# Substitutions in a nanobody directed at ribonuclease P protein subunit p14

The nanobody examined here covers a largely helical surface, bordered by loops, on ribonuclease P protein subunit p14 from Endopterygota. Hydrophobic side chains lie there alongside basic residues and exposed backbone groups. All structures and changes in binding described below are computational predictions rather than experimental observations.

Target sequence: MRYLDVSLELPNDSNREISAVFLKKHVMQAVKKLFGAVGAKSQVDILKYNVSDRRFVLRCQSDSYVRLRAALTLASDYEGEPCVYTVHKASANLLSLAADSRTFVH

Starting nanobody: EVQLVESGGGLVQPGRSLTLSCAASGFTFNFNLMGWYRQAPGKQRELVAAIILGELYFADSVKGRFTISRDNAKNSIYLQMNSLRPEDTALYYCAAITKRRGRTYSYWGQGTQVTVSS

Structure prediction before any mutation:
Amino acid sequence: MRYLDVSLELPNDSNREISAVFLKKHVMQAVKKLFGAVGAKSQVDILKYNVSDRRFVLRCQSDSYVRLRAALTLASDYEGEPCVYTVHKASANLLSLAADSRTFVH
Amino acid sequence: EVQLVESGGGLVQPGRSLTLSCAASGFTFNFNLMGWYRQAPGKQRELVAAIILGELYFADSVKGRFTISRDNAKNSIYLQMNSLRPEDTALYYCAAITKRRGRTYSYWGQGTQVTVSS
Repeated sequence: MRYLDVSLELPNDSNREISAVFLKKHVMQAVKKLFGAVGAKSQVDILKYNVSDRRFVLRCQSDSYVRLRAALTLASDYEGEPCVYTVHKASANLLSLAADSRTFVH
Repeated sequence: EVQLVESGGGLVQPGRSLTLSCAASGFTFNFNLMGWYRQAPGKQRELVAAIILGELYFADSVKGRFTISRDNAKNSIYLQMNSLRPEDTALYYCAAITKRRGRTYSYWGQGTQVTVSS
């Protein structure tokens, strides 16, 4: 499993509330745009969603991590408005999101 | 403007190898994704292999058979395709994708044909 600490910014609509259902839909559509229908079959869960800050944890299978990270980085539009996803931290487990340890490899 | 030029496609027998190359020219970019898509007739285009945010990605159908490498000095990437199968037959496109000032830009080559047949 992989966990991502993520925020979504809407520069032109900073107070907009987005439900977890619509947020998940947008994330999965971003994956499909880059990778096609196979990428859209991935299981992604939204955890610990703070609606007012649009801050959340995404959980995915390890083999979906690269696709999910790419989709978040390259997404630029939410329903016709500019958007920015920021991945603050990524980890193999939820506790490591609060720690300095990381799982990326060079 | 950014241009991508592919080369190295051809007709090969099953089990053989090919190397595709892609040279990027124009502005120097820090691409977020640079890699290879393929499209067989009647099929949707799929991402085969790429360097995404500094990490390697391979489609499940090519894991263990394909490798990708980058030459930053030449602004180029290479796809080494080993143990080729008839189902690898497709038009292969080099692609580069970047996000700049909140906008996503995609650059595509014209494609190079790979045919794996007896």

Residues are numbered sequentially along each chain, not by an antibody convention. In the starting complex, the nanobody's framework places Leu47 against target Phe35 and hydrogen-bonds through Tyr37 to the backbone of target Leu34. CDR2 covers target Phe35 and the helix running through Val66 to Thr73. CDR1 and CDR3 meet at target Leu74, and CDR3 continues over the adjoining loop. Each round modifies the current lead, initially this starting design, and is judged against it.

## Round 1: Asn32Arg

The CDR1 substitution Asn32Arg is predicted to impair binding. Arginine rests against target Leu74 as asparagine does, but binder Lys99 loses its packing against target Leu74 and Ser76. The longer, positively charged side chain may disturb that lysine, and Asn32 is retained.

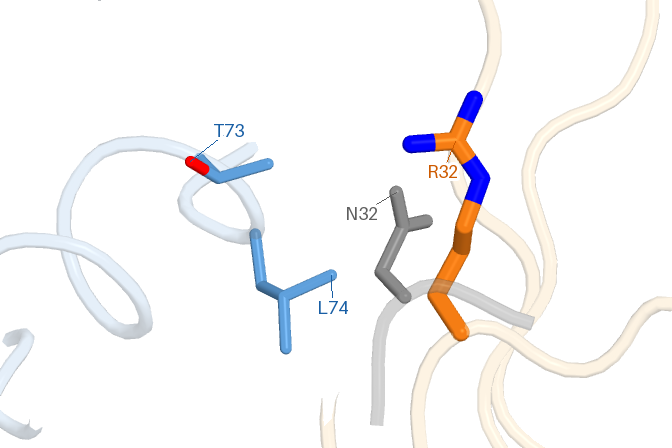
Asn32Arg beside target Thr73 and Leu74, with the old side chain in gray, the new one in orange and target residues in blue. Here and below, any dashes link polar atoms that lie close in one sampled model; only those that persist from model to model count as bonds in the text.

## Round 2: Gly102Tyr

With Gly102Tyr in CDR3, the design ranks higher and becomes the current lead. Glycine only grazes target Ser76, whereas tyrosine lies against target Pro11, Pro82 and Val84 and hydrogen-bonds to Glu9. Binder Lys99 also gains contact with target Ala75. Proline and valine offer nonpolar faces that suit an aromatic ring, so covering this patch probably accounts for the gain.

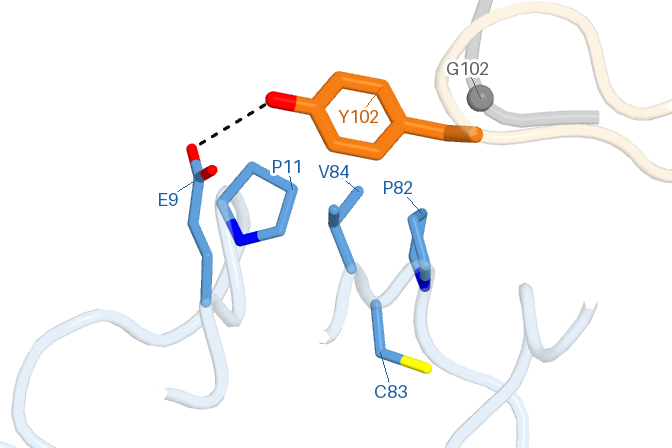
Gly102Tyr with target Glu9, Pro11, Pro82, Cys83 and Val84.

## Round 3: Lys99His

Lys99His, also in CDR3, gives a poorer predicted binder and is discarded. Histidine stays against target Leu74 and Ser76, but leaves Ala75 and bonds to the backbone of Thr73 instead. A short, rigid ring may follow this stretch less well than flexible, charged lysine, and a new contact between binder Tyr102 and target Cys83 does not compensate.

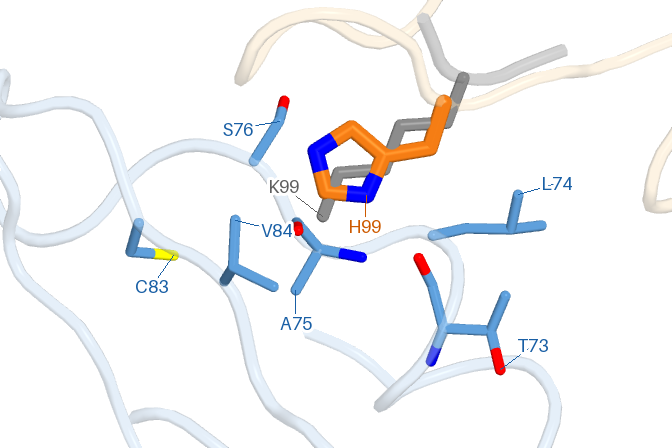
Lys99His with target Thr73 to Ser76, Cys83 and Val84.

## Round 4: Tyr105Phe

Predicted binding is essentially unchanged by Tyr105Phe. Neither ring at this CDR3 position makes a persistent contact with the target, so the hydroxyl appears to matter little to the interface. The current lead keeps tyrosine.

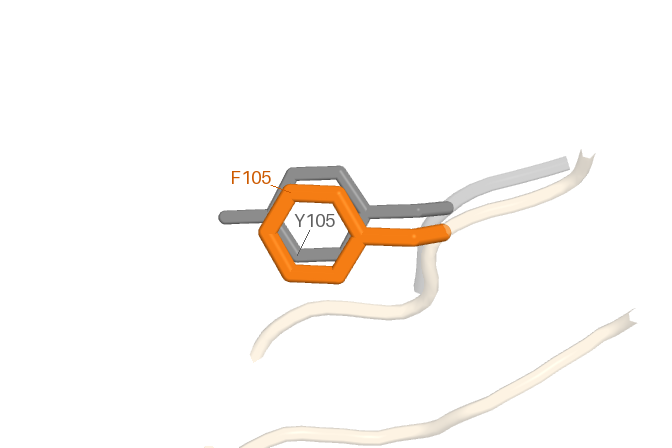
Tyr105Phe, with no target residue near enough to be drawn.

## Round 5: Arg103Ser

Arg103Ser ranks about level with the current lead and is not adopted. Both residues merely brush target Ser76, which suggests that length and charge count for little at this point in CDR3. Binder Leu33 gains a contact with target Leu34, without evident benefit.

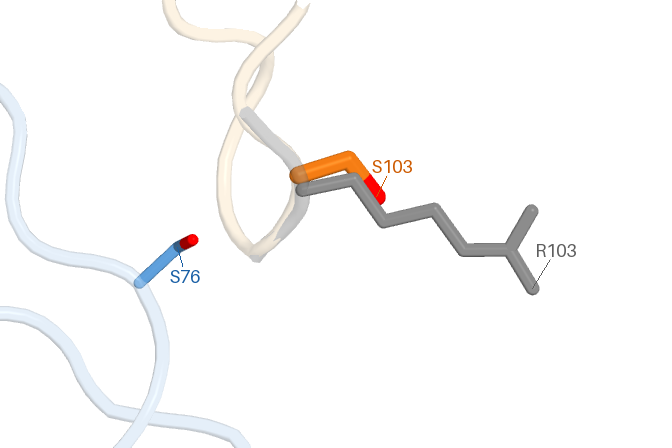
Arg103Ser near target Ser76.

## Round 6: Lys99Arg

Lys99Arg is superior by the score and is carried forward. Lysine hydrogen-bonds to the target backbone at Ala75, while arginine reaches it at Thr73, Ala75 and Cys83 and remains against Ser76. Its guanidinium group can donate hydrogen bonds in several directions, which plausibly suits a cluster of backbone carbonyls. The gain comes despite less packing on target Leu74 and Ala75 and the loss of the bond between binder Tyr102 and target Glu9.

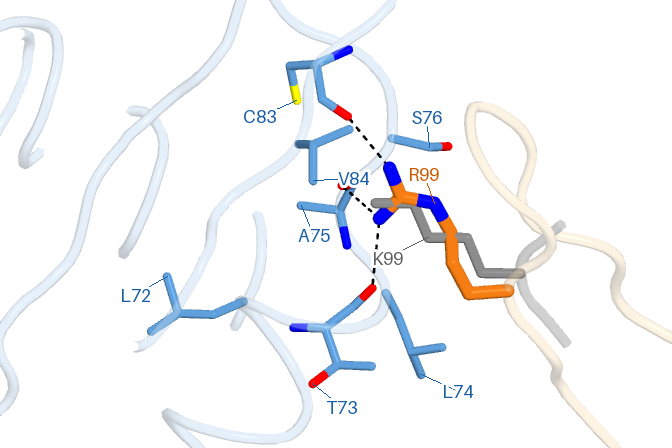
Lys99Arg with target Leu72 to Ser76, Cys83 and Val84.

## Round 7: Arg103Ile

The substitution Arg103Ile makes no appreciable difference to predicted binding, so arginine stays. Isoleucine likewise only skims target Ser76. Because charged, small polar and hydrophobic residues all fare alike, this position seems peripheral to the interface.

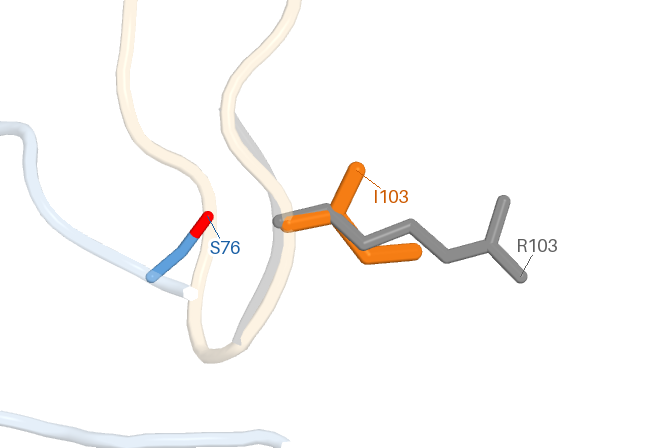
Arg103Ile near target Ser76.

## Round 8: Glu55Ser

In CDR2, Glu55Ser is comparable by the score and is not kept. The glutamate's marginal contact with target Val66 disappears, as does the packing of binder Ile52 on the same valine. Neither loss appears costly in this setting.

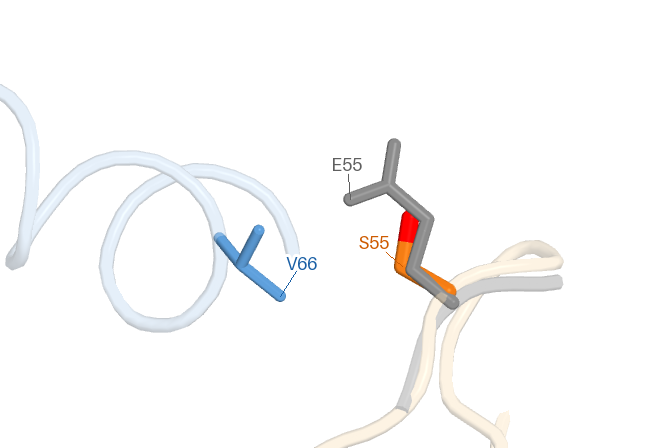
Glu55Ser near target Val66.

## Round 9: Arg99Leu

Predicted binding is far weaker with Arg99Leu, and Arg99 is retained. The leucine side chain cannot hydrogen-bond to the backbone of target Thr73, Ala75 or Cys83, and it scarcely reaches Thr73 and Ser76. Binder Ile52 and Leu53 also lose contact with target Val66 and Arg69, respectively, although binder Leu33 gains target Leu34. The likeliest cause is that the target's carbonyls are left without their donor.

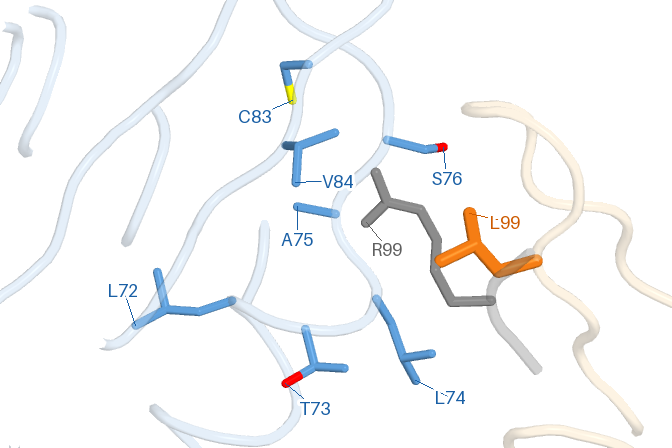
Arg99Leu with target Leu72 to Ser76, Cys83 and Val84.

## Round 10: Arg99Lys and Thr104Val

Together, Arg99Lys and Thr104Val rank lower and are set aside. Lysine packs along target Leu74 to Ser76 and keeps backbone bonds to Ala75 and Cys83, but not Thr73. Valine resembles threonine in shape but lacks its hydroxyl, and the bonds from position 104 to target Ser76 and the Leu74 backbone disappear. Binder Ile52 also leaves target Val66. The loss of polar contacts may explain the decline, but it cannot be assigned to either substitution alone.

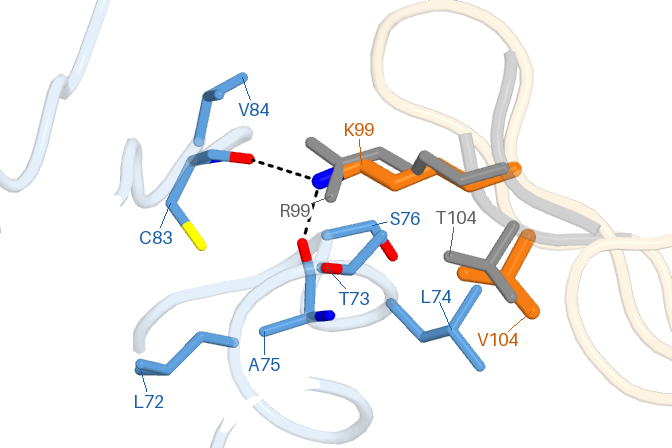
Arg99Lys and Thr104Val with target Leu72 to Ser76, Cys83 and Val84.

## Round 11: Leu53Ser

Leu53Ser leaves the ranking much as it is, and the current lead stands. Leucine in this CDR2 position leans on target Arg69, whereas serine finds no lasting partner. That contact therefore seems to contribute little.

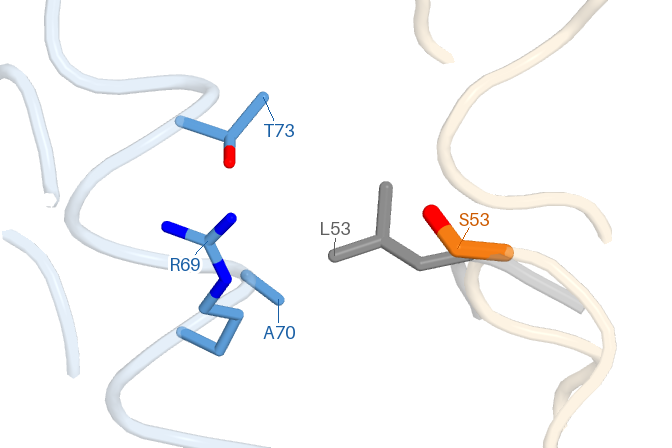
Leu53Ser with target Arg69, Ala70 and Thr73.

## Round 12: Ile52Tyr

The neighbouring substitution Ile52Tyr yields a much poorer predicted binder and is rejected. Isoleucine sits against target Phe35, Val66 and Ala70. Tyrosine gives up Phe35, takes over target Arg69 from binder Leu53, and hydrogen-bonds to target Thr73 and the Arg69 backbone. Further contacts appear elsewhere, with target Leu74, Val66 and Glu9, so the contacts alone do not explain so large a decline. One possibility is that the ring is too bulky for the hydrophobic space beside target Phe35.

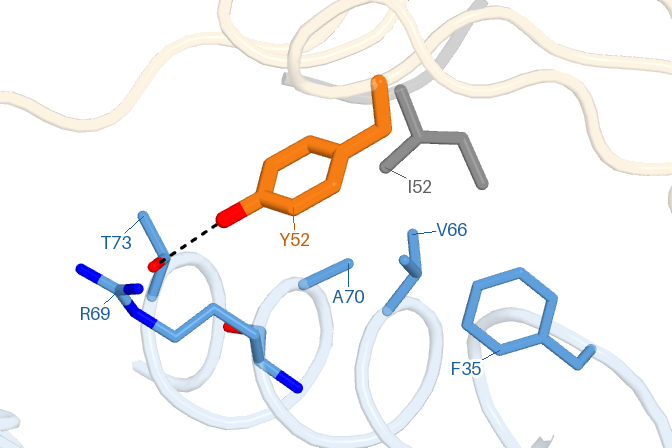
Ile52Tyr with target Phe35, Val66, Arg69, Ala70 and Thr73.

## Round 13: Ile97Thr

Ile97Thr, near the start of CDR3, is inferior by the score, and isoleucine stays. Both residues contact target Leu74, which binder Leu33 now also reaches, so no lost contact accounts for the result. The smaller, more polar threonine is presumably a less suitable cover for a leucine side chain.

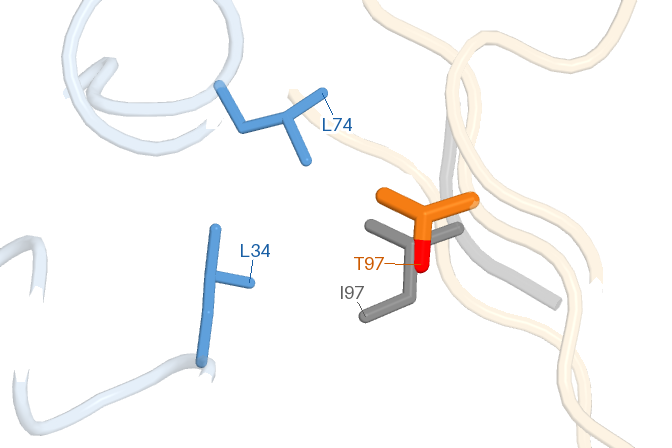
Ile97Thr with target Leu34 and Leu74.

## Round 14: Tyr57Glu and Thr104Met

The pair Tyr57Glu and Thr104Met is predicted to improve binding, and both enter the current lead. In CDR2, tyrosine lies against target Phe35 and Arg67, whereas glutamate contacts Val66 and Arg67 and forms a salt bridge with the latter. In CDR3, methionine gives up threonine's side-chain hydrogen bonding but packs against target Lys33 and Leu74, while its backbone bonds to Ser76.

Elsewhere, binder Leu33 meets target Phe35, the backbone of binder Phe58 bonds to target Arg67, and binder Asp60 forms a salt bridge with target Lys41. Charge complementarity and longer nonpolar reach may both contribute, but this round does not separate them.

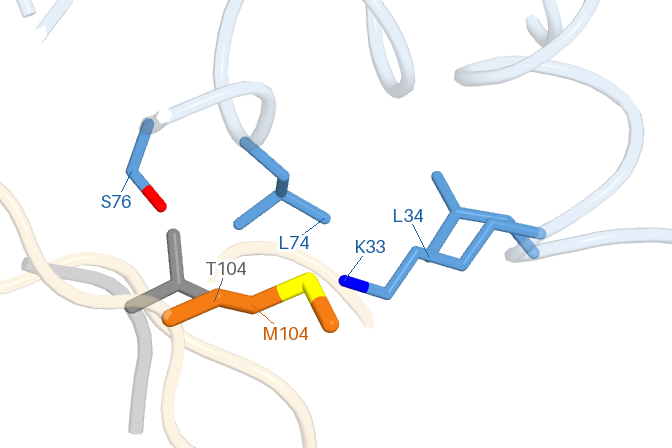
Thr104Met with target Lys33, Leu34, Leu74 and Ser76.

## Round 15: Arg99Leu

Applied to the new lead, Arg99Leu ranks far lower and is discarded. Leucine keeps only target Leu74, losing arginine's backbone hydrogen bonds and its packing on Ser76 and Val84. Binder Tyr102 also leaves target Pro11 and Pro82, and the bridge from binder Asp60 to target Lys41 opens. Arginine may thus help position the surrounding loop as well as engaging the target directly.

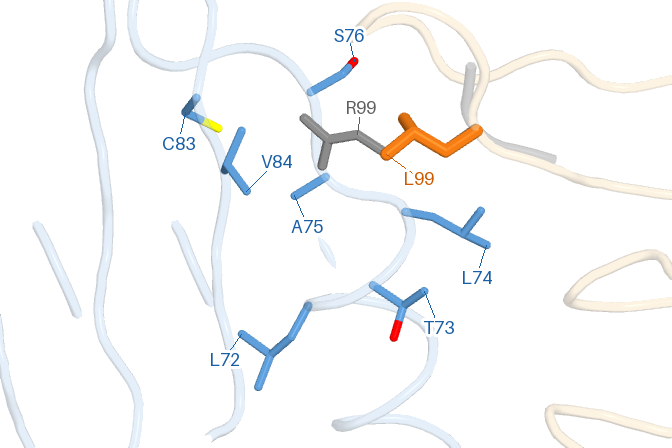
Arg99Leu beside target Leu72 to Ser76, Cys83 and Val84.

## Round 16: Arg99Ala

Predicted binding is weaker with Arg99Ala, which is not adopted. Alanine touches target Leu74 but replaces none of arginine's hydrogen bonds, and binder Met104 loses its own contact with Leu74. The penalty is smaller than for leucine, perhaps because a methyl group is easier to accommodate beside polar backbone than a bulky hydrocarbon.

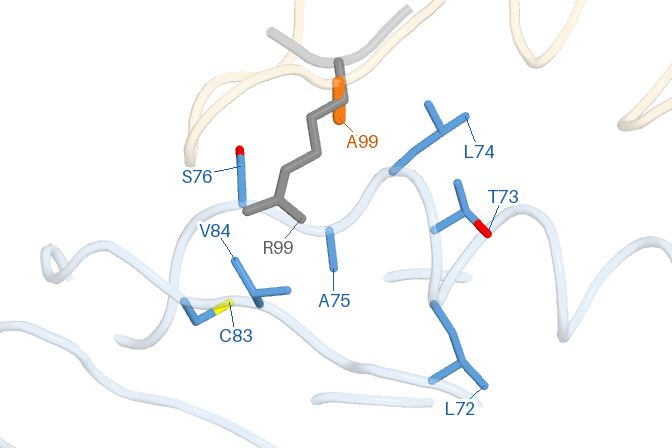
Arg99Ala with target Leu72 to Ser76, Cys83 and Val84.

## Round 17: Met104Val

Met104Val is predicted to impair binding, so methionine remains. Valine contacts target Leu74 and Ser76, but lacks the packing on Lys33 and the backbone bond to Ser76. Binder Leu33 and Asp60 part from target Phe35 and Lys41, respectively, although binder Tyr102 regains its bond to target Glu9. A short, branched side chain seems unable to span the site as methionine does.

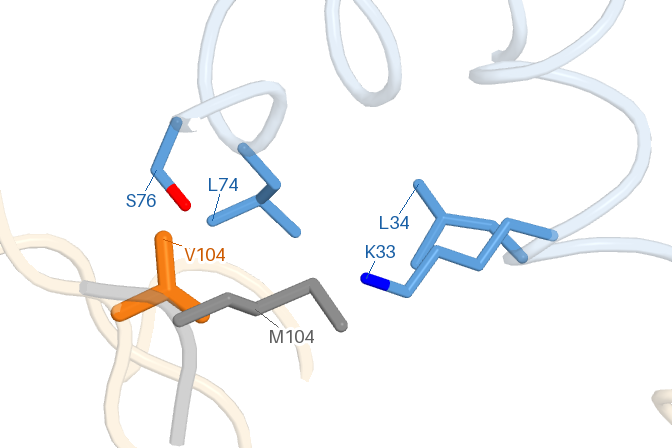
Met104Val with target Lys33, Leu34, Leu74 and Ser76.

## Round 18: Arg99Gly

The Arg99Gly variant is inferior by the score and is dropped. Glycine retains only a glancing contact with target Leu74. The bond from binder Met104 to target Ser76 is lost, as is the bridge from binder Asp60 to target Lys41. Binder Arg101 forms a salt bridge with target Glu9 and binder Tyr102 reaches target Cys83, but these apparently cannot replace arginine's hold on the target backbone.

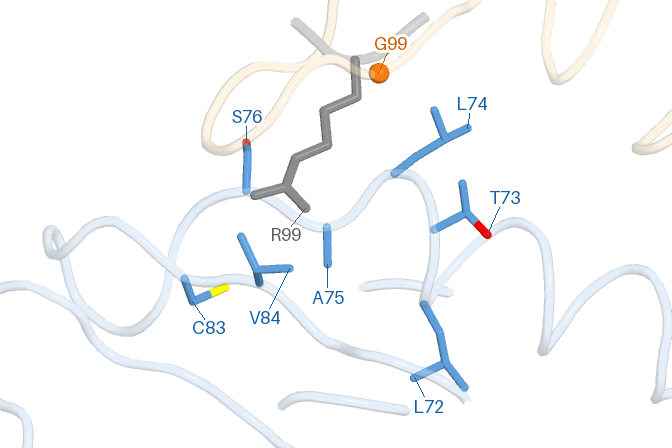
Arg99Gly with target Leu72 to Ser76, Cys83 and Val84.

## Round 19: Met104Gly

Met104Gly produces a poorer predicted binder, leaving the current lead in place. The backbone bond to target Ser76 survives, but packing on Lys33 and Leu74 vanishes. Binder Leu33, Ile52 and Asp60 also lose target Phe35, Val66 and Lys41, respectively. Taken with the valine result, this suggests that the methionine side chain itself matters in this design.

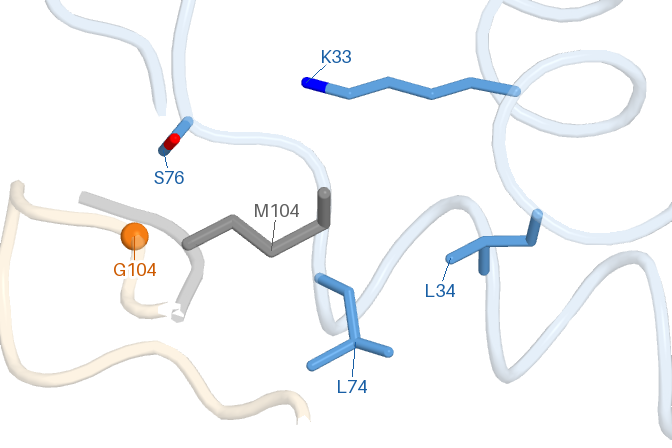
Met104Gly with target Lys33, Leu34, Leu74 and Ser76.

## The design carrying Tyr57Glu, Lys99Arg, Gly102Tyr and Thr104Met

The best design overall is the lead established in round 14, whose predicted binding is far stronger than that of the starting nanobody. Its interface is modelled with confidence.

Final nanobody: EVQLVESGGGLVQPGRSLTLSCAASGFTFNFNLMGWYRQAPGKQRELVAAIILGELEFADSVKGRFTISRDNAKNSIYLQMNSLRPEDTALYYCAAITRRRYRMYSYWGQGTQVTVSS

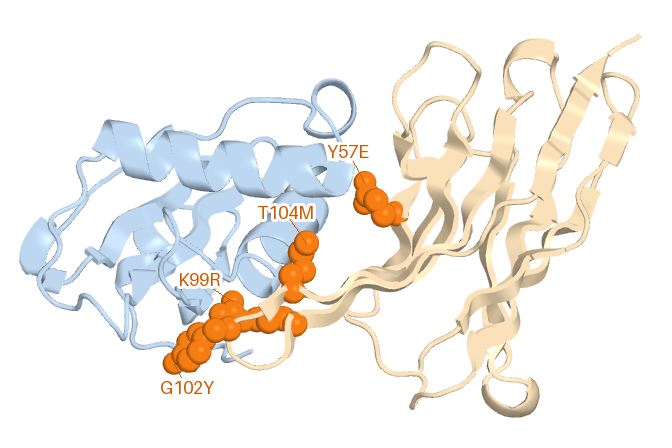
The final complex, with the target in pale blue, the binder in pale orange and side chains that differ from the start as orange spheres.

## What the target asks of a binder

The predictions favor a CDR3 that combines backbone recognition with nonpolar coverage. Arginine is the best residue tried at position 99, where it bonds to the backbone of target Thr73, Ala75 and Cys83. Tyrosine at 102 covers target Pro11, Pro82 and Val84, isoleucine at 97 rests on target Leu74, and a long, flexible methionine at 104 spans target Lys33 and Leu74.

In CDR2, they favor a compact hydrophobic residue at 52, against target Phe35 and Val66. Glutamate at 57 complements target Arg67, although its benefit is seen only jointly with Met104. Binder positions 53, 55, 103 and 105 tolerate the substitutions tried without gaining from them.

The changes most to be avoided are leucine at 99 and tyrosine at 52, followed by histidine or small residues at 99, shortening of Met104, threonine at 97 and arginine at 32. As Ile52Tyr shows, added contacts need not strengthen predicted binding, and the match of each side chain to the local shape and polarity appears to matter more.